Editing a minibinder against membrane-bound lytic murein transglycosylase F

The target was membrane-bound lytic murein transglycosylase F from a bioreactor metagenome, possibly a single domain of it.

Target sequence: MQVLPSTAKKFDIVDLYDPEQNIKAGTLFIKRLTSLYNSHEIDSVNRVKFILAAYNAGEGRVEDIRRAADYKKINRFEWDSLKQVIPYMSIHGELPEELLRHGKFKGTETINFVDEILNRYENYKMLVKK

Starting binder sequence: MSDDFDFDDLDDFEDMDVDELIKILFELAKAILDDGDLDDPDLLDKFRRVWNLLSKEEVDEAWSFVIIDRIRNQ

The two are predicted to dock like this:
């Protein structure tokens, strides 16, 4: 389980290289992300995608994407819709800078991560079932 | 064949391929998360040993599978 040092500090975790503390940090992180996107407006398909995106890029980055979507009047509850604003987040002058509280964002890696992980999970489930 | 994943007798991790290790780490992480208190030293030891054999990206894949599985099985 991968947990950023700043997140570990929020949960009073002092040694990310100790396996027991690393697992505790990861467990808390998954519970946090699950709670963060547990809204009746976000269906389970999109909830998975938001959580995976937050796992890869950080929850603050996903919140920046959702603020940018609000500005562009794009549906902030659907990941495939949110992908439309991500290209503007790396281009100077395309969005008001106050929307990007975590700086400019080149989101290609995160988009690919979400897509690739979902595909590999489906392949994994098919192989286990035989 | 048992539907429950059996962690007993899993000791030769260094002889396993990467896809098998990712599956085992995913199942260990699920078991630890479902337990809720992280008090099983045998599960933690197996997690540590498998975790040490995988790259950062391979560990991330196992945890990402836990996320998907947890949400789809709510």
């Amino acid at each position: 389980m991968q947990v950023l040092p700043s997140t570990a500090k929020k949960f009073d975790i002092v040694d990310l290289y100790d396996p027991e503390q690393n697992i505790k940090a990861g467990t808390l992180f998954i519970k946090r992300l699950t709670s963060l996107y547990n809204s009746h407006e976000i269906d389970s398909v999109n909830r998975v995608k938001f959580i995976l995106a937050a796992y890869n890029a950080g929850e603050g980055r996903v919140e920046d994407i959702r603020r940018a979507a609000d500005y562009k009047k794009i549906n902030r509850f659907e990941w495939d819709s949110l992908k439309q604003v991500i290209p503007y987040m790396s281009i100077h002058g395309e969005l008001p800078e106050e929307l990007l509280r975590h700086g400019k964002f080149k989101g290609t890696e995160t988009i690919n991560f979400v897509d690739e992980i979902l595909n590999r999970y489906e392949n994994y489930k098919m192989l286990v079932k035989k | 064949m048992s539907d429950d994943f059996d962690f007993d007798d899993l000791d030769d991790f260094e002889d396993m391929d990467v896809d098998e290790l990712i599956k085992i780490l995913f199942e260990l992480a699920k078991a630890i998360l479902d337990d809720g208190d992280l008090d099983d030293p045998d599960l933690l030891d197996k997690f540590r040993r498998v975790w040490n054999l995988l790259s950062k990206e391979e560990v991330d894949e196992a945890w990402s599978f836990v996320i998907i599985d947890r949400i789809r099985n709510q």

All structures and effects described here came from computational prediction, and none was measured.

1. The binder edits R48M, D60M and I67Y together were expected to leave affinity about unchanged. In helix 2, M48 still lay against target P19. In helix 3, M60 kept contact with target Y55 but lost the aspartate's hydrogen bond, while Y67 traded target L52 for F29 and retained I30, I51 and Y55. Gains and losses may have balanced, and the starting design remained the parent sequence.

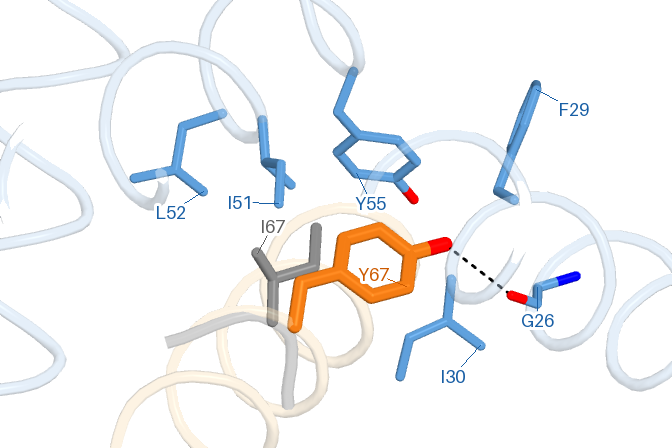
I67Y near target F29, I30, I51, L52 and Y55, with the old side chain gray, the new one orange and target residues blue. These views use one predicted model apiece and draw its polar contacts as dashes; the description keeps to bonds found in a majority of the models.

2. Combining R48M, I67P and I68L was expected to reduce affinity sharply. No reliable pose emerged. Binder I67 and I68 had covered a hydrophobic patch including target I51, L52 and I117. Proline lacks a backbone amide hydrogen and disrupts helices, making it the likeliest cause, although it was not tested alone.

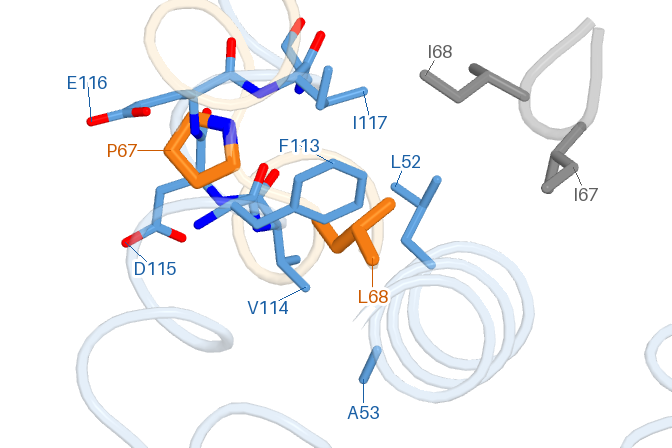
I67P and I68L laid onto the parent's pose, near target L52, F113, I117 and L118.

3. W51F with R72E was expected to enhance affinity. In binder helix 2, W51 had only grazed target N22, whereas the smaller phenylalanine settled against Y17, D18, P19 and N22. Near the end of helix 3, position 72 gave up its salt bridge to target E122 and formed one with K125, despite now having a like charge nearby. Either edit could have supplied the gain, and both entered the new parent sequence.

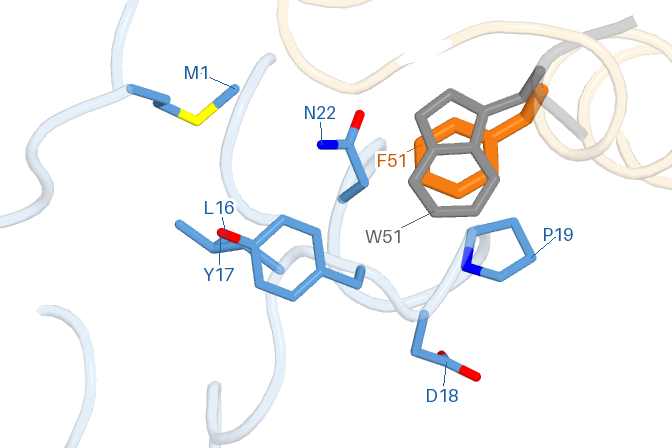
W51F beside target Y17, D18, P19 and N22.

4. A large reduction in affinity was expected from F47L and E61K. In binder helix 2, L47 kept target I23 but no longer reached P19. In helix 3, E61 had touched target I117 and formed a salt bridge with R120. Lysine instead put a positive charge beside that arginine, so repulsion plausibly contributed.

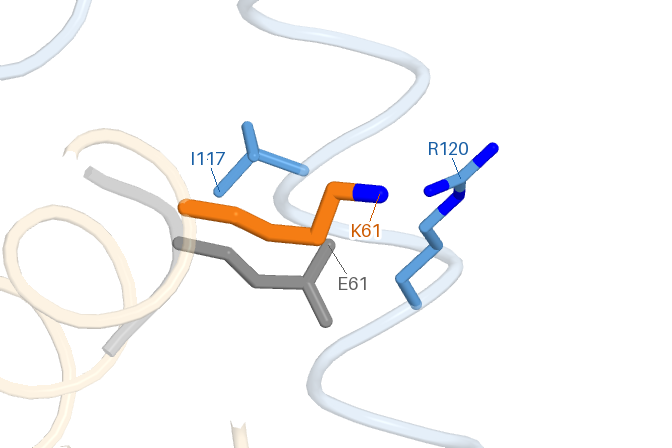
E61K beside target I117 and R120.

5. The variant carrying S64V and D69E was expected to reduce affinity greatly. Its position on the target could not be predicted with confidence. Binder S64 had sat against target I117, while D69 only brushed Y121. A branched valine may have been too bulky for the serine's place on helix 3, though the pair could not be separated.

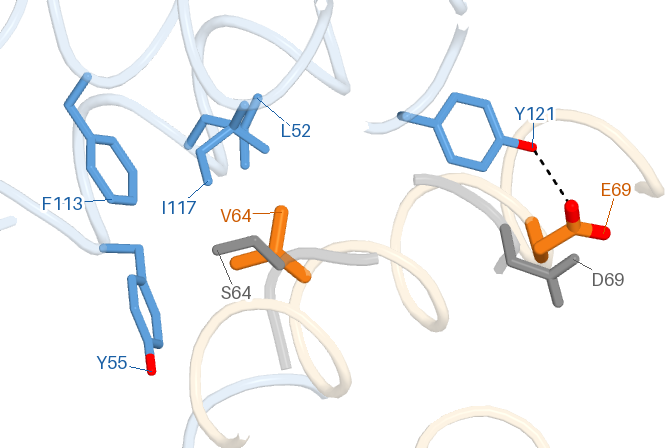
S64V and D69E with target L52, Y55, F113, I117 and Y121.

6. F51W and I68L were together expected to reduce affinity substantially. The restored tryptophan hydrogen-bonded to target N22 but lost D18. Binder L68 retained target L118 and Y121 while exchanging L52 for V48, and binder I67 also lost L52. Leucine and isoleucine differ only in branching, so shape may have mattered here, although the tryptophan could also have been responsible.

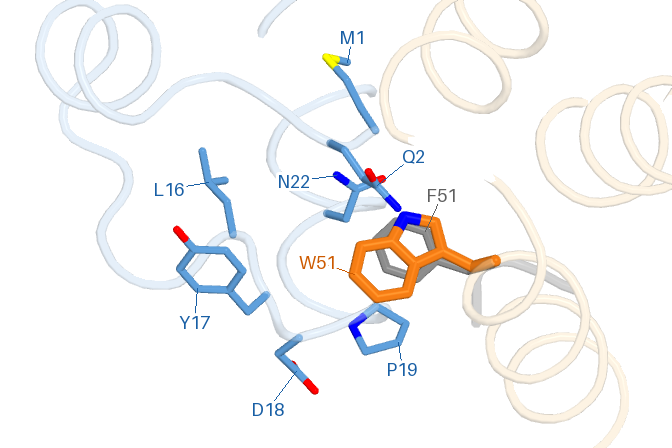
F51W near target Y17, D18, P19 and N22.

7. With F51W, W63Q and F65L, affinity was expected to fall steeply. In helix 3, binder W63 had spread across target M1, I23, G26, T27, I30 and Y55, but the polar glutamine kept only its hydrogen bond to N22. Binder L65 no longer reached target Y124, and W51 lost D18 and N22. Nonpolar coverage thus shrank in several places at once.

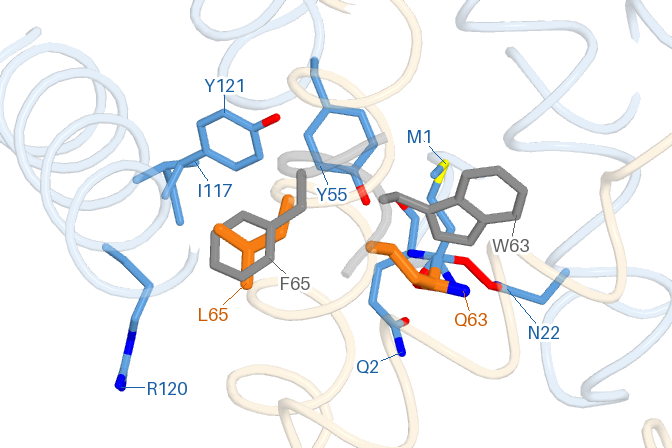
W63Q and F65L with target N22, Y55, R120 and Y121.

8. The set F51W, W63F and F65I was expected to reduce affinity markedly. Binder F63 held on to target I30 and Y55, but I65 touched only Y121, losing R120 and Y124, and W51 touched only N22. A short, branched side chain at 65 probably could not replace a flat ring lying among tyrosines and an arginine.

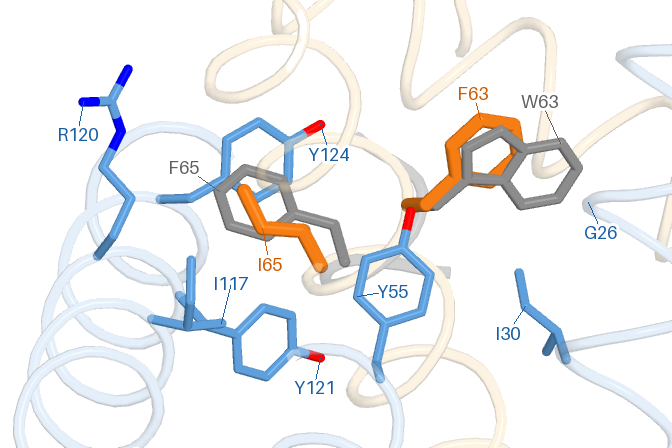
W63F and F65I with target I30, Y55, R120, Y121 and Y124.

9. D45E, W63I and F65L were expected to bring a large reduction in affinity. Binder position 45, in helix 2, made no lasting target contact with either side chain. Binder I63 retained only target Y55, while L65 still reached R120, Y121 and Y124. The loss occurred with F51 intact, pointing to the edits at 63 and 65 without distinguishing them.

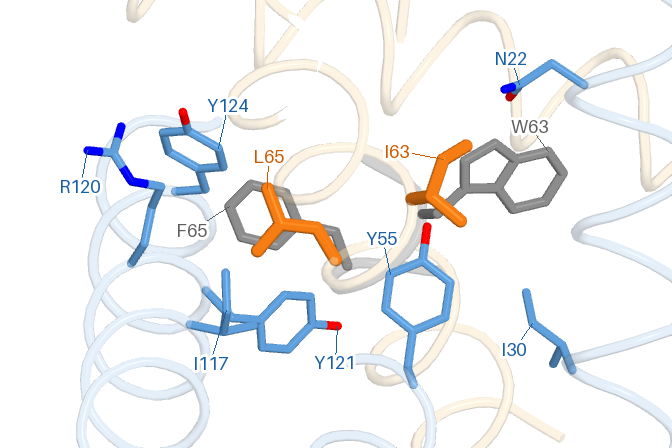
W63I and F65L near target I30, Y55, R120, Y121 and Y124.

10. Making F51L, E61A and E72M was expected to reduce affinity. Binder L51 lost target D18 and P19, A61 lost the salt bridge to R120, and M72 swapped the bridge to K125 for packing against S44 and V48. New backbone hydrogen bonds from binder L54 and K56 to target Y17 apparently did not compensate.

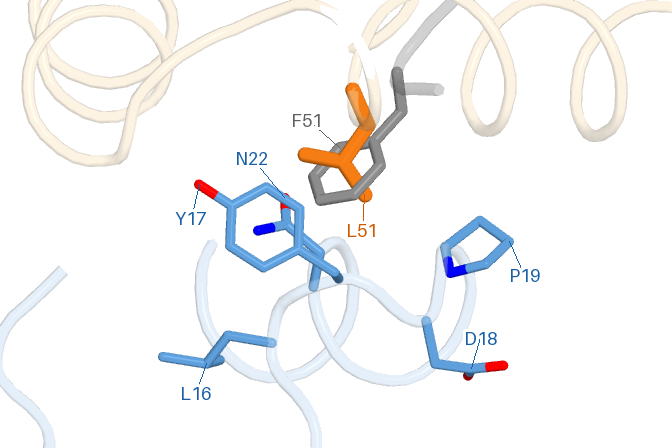
F51L beside target Y17, D18, P19 and N22.

11. Little change in affinity was expected from D60N and I67L. Binder N60 preserved the hydrogen bond to target Y55, suggesting that a negative charge was unnecessary there. Binder L67 stayed on target I30, I51 and Y55 and traded L52 for L33. As in variant 1, this patch seemed to accept a different side chain, and the parent sequence was retained.

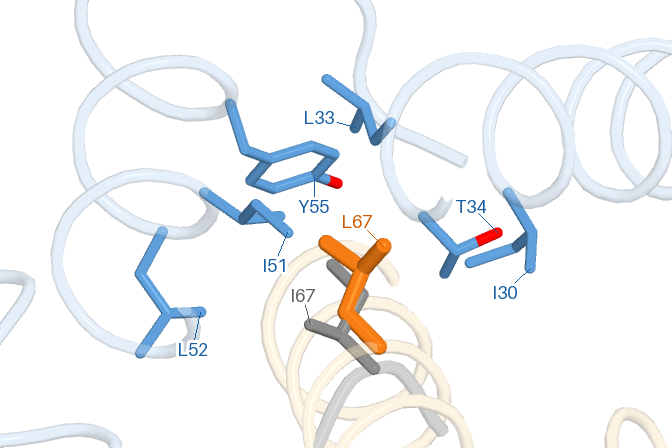
I67L among target I30, L33, I51, L52 and Y55.

12. The pair F51Y and F65K was expected to reduce affinity severely. Binder Y51, with its added hydroxyl, kept target P19 and N22 but lost Y17 and D18. Binder K65 kept only target Y121. A flexible, positively charged lysine was probably a poor substitute for a ring that had rested on R120 and Y124.

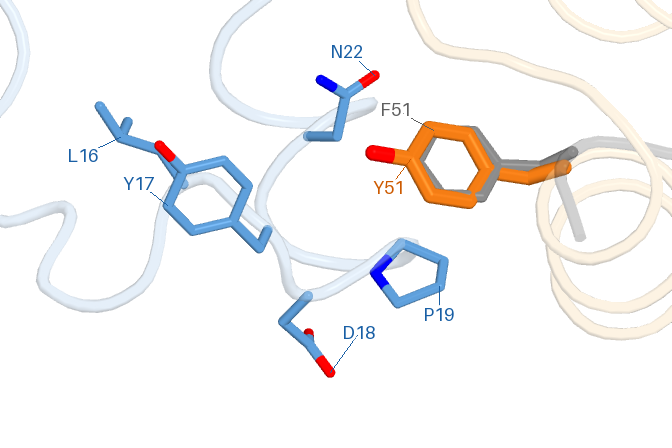
F51Y beside target Y17, D18, P19 and N22.

13. F51W combined with S64V was expected to reduce affinity greatly. The prediction gave no dependable pose, and so no contacts to compare. Earlier variants with W51 had kept a pose, whereas both with V64 lacked one. This strengthened the inference that binder position 64 needed a small side chain against target I117.

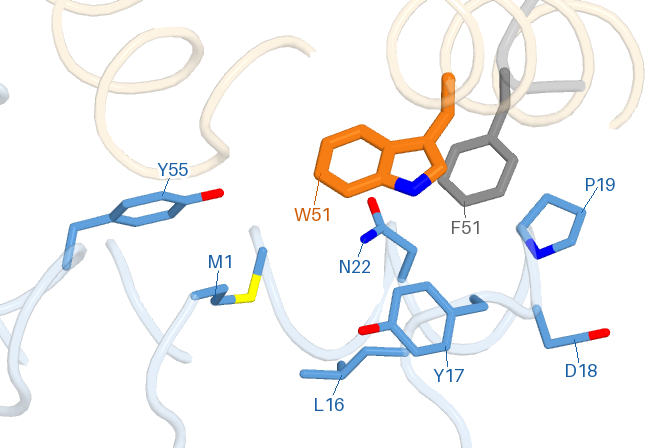
F51W laid onto the parent's pose, near target Y17, D18, P19 and N22.

14. Affinity was expected to drop considerably with L38I, F47Q and E72V. In the loop after binder helix 1, I38 made firmer contact with target K24. However, Q47 lost target P19 and put a polar amide against I23, while V72 lost the salt bridge to K125 and only skimmed V48. Either change could have outweighed the loop contact.

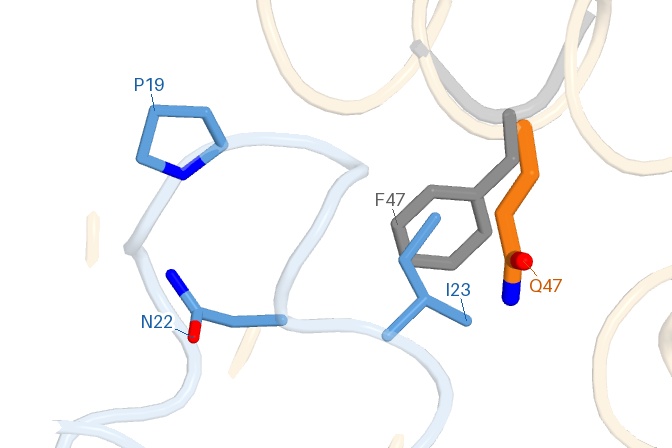
F47Q near target P19, N22 and I23.

15. F26M, I32L and W63M were expected to enhance affinity. In binder helix 1, M26 kept target Y124, while L32 only grazed I23 and T27. Binder M63 retained target I30 and Y55 but shed the tryptophan's other contacts. Meanwhile, binder L38 gained target T27, and L44 gained E20 and I23. The flexible methionine at 63 may have let the binder settle differently, but the contacts did not clearly explain the gain. All three edits joined the parent sequence. Tryptophan at 63 was therefore dispensable here, casting more suspicion on the loss of F65 in variants 7 to 9.

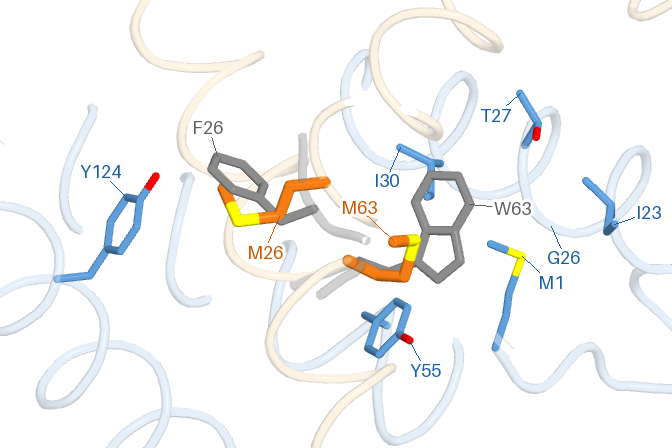
W63M and F26M with target I23, T27, I30, Y55 and Y124.

16. A large reduction in affinity was expected for L33M, F47Y and I67F. The pose shifted, and M33 in binder helix 1 left target I30 and K31 for I23 and G26, keeping T27. Binder Y47 gained a hydrogen bond to target N22, and F67 traded T34 for I51. The contacts recently gained by binder L38 and L44 disappeared. Since tyrosine had been tolerated at 67 in an earlier parent, ring size alone was an unconvincing explanation.

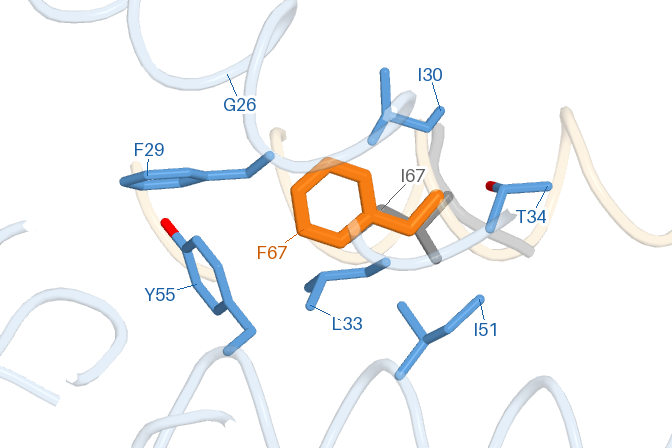
I67F among target I30, T34, I51 and Y55.

17. E27H, L33M and F65L were expected to reduce affinity strongly. In helix 1, binder H27 reached target Y124, where the glutamate had made no lasting contact. However, M33 lost target T27 and K31, and L65 lost I117 and Y124. The pose moved, as in the other L33M variant, suggesting that leucine at 33 helped to seat the binder.

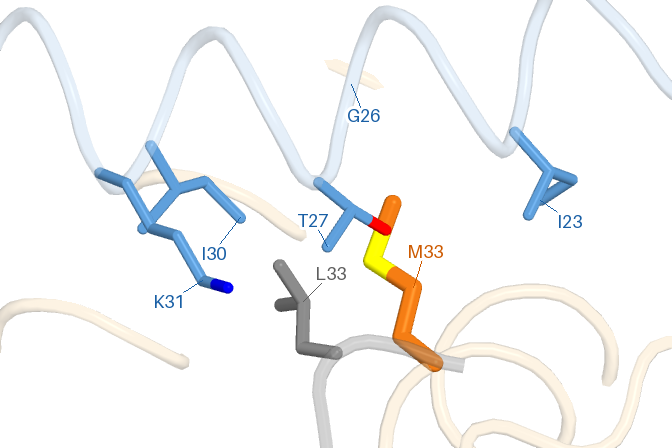
L33M near target I23, G26, T27, I30 and K31.

Variant 15 was the best overall, carrying F26M, I32L, W51F, W63M and R72E. Its interface was confidently predicted, and it was expected to enhance affinity greatly over the starting design.

Final binder sequence: MSDDFDFDDLDDFEDMDVDELIKILMELAKALLDDGDLDDPDLLDKFRRVFNLLSKEEVDEAMSFVIIDRIENQ

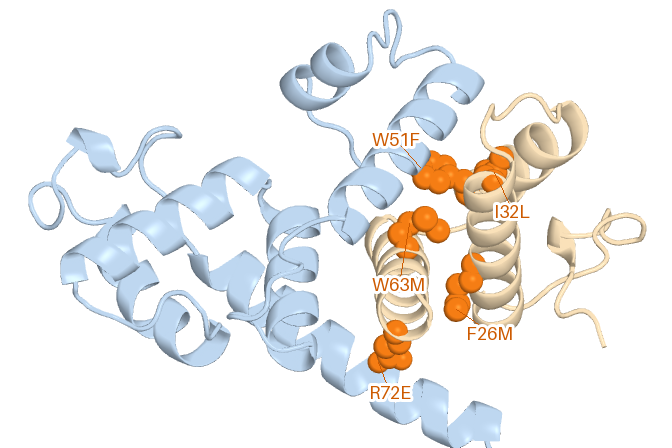
The final complex, with the target pale blue, the binder pale orange and side chains that differ from the start as orange spheres.

The predictions favored an interface built on binder helix 3, although grouped edits left individual preferences as inferences. Hydrophobic M63, I67, I68 and I71 covered target I30, T34, V48, I51, L52 and Y55, with some latitude at 67. Small S64 fitted against target I117, and aromatic F65 lay across I117, R120, Y121 and Y124. Around this core, the predictions favored acidic E61 opposite target R120 and glutamate at 72, which finally hydrogen-bonded to Y121. Aspartate or asparagine at 60 could hydrogen-bond to target Y55.

Outside that helix, the favored binder residues were nonpolar: M26 on target Y124, L33 on T27, I30 and K31, L38 on K24 and T27, and L44 and F47 on I23. Phenylalanine was also favored at 51, though it was not among the final design's main contacts. The predictions argued against proline within helix 3, valine at 64, a positive charge at 61, methionine at 33, and replacing F47 or F65.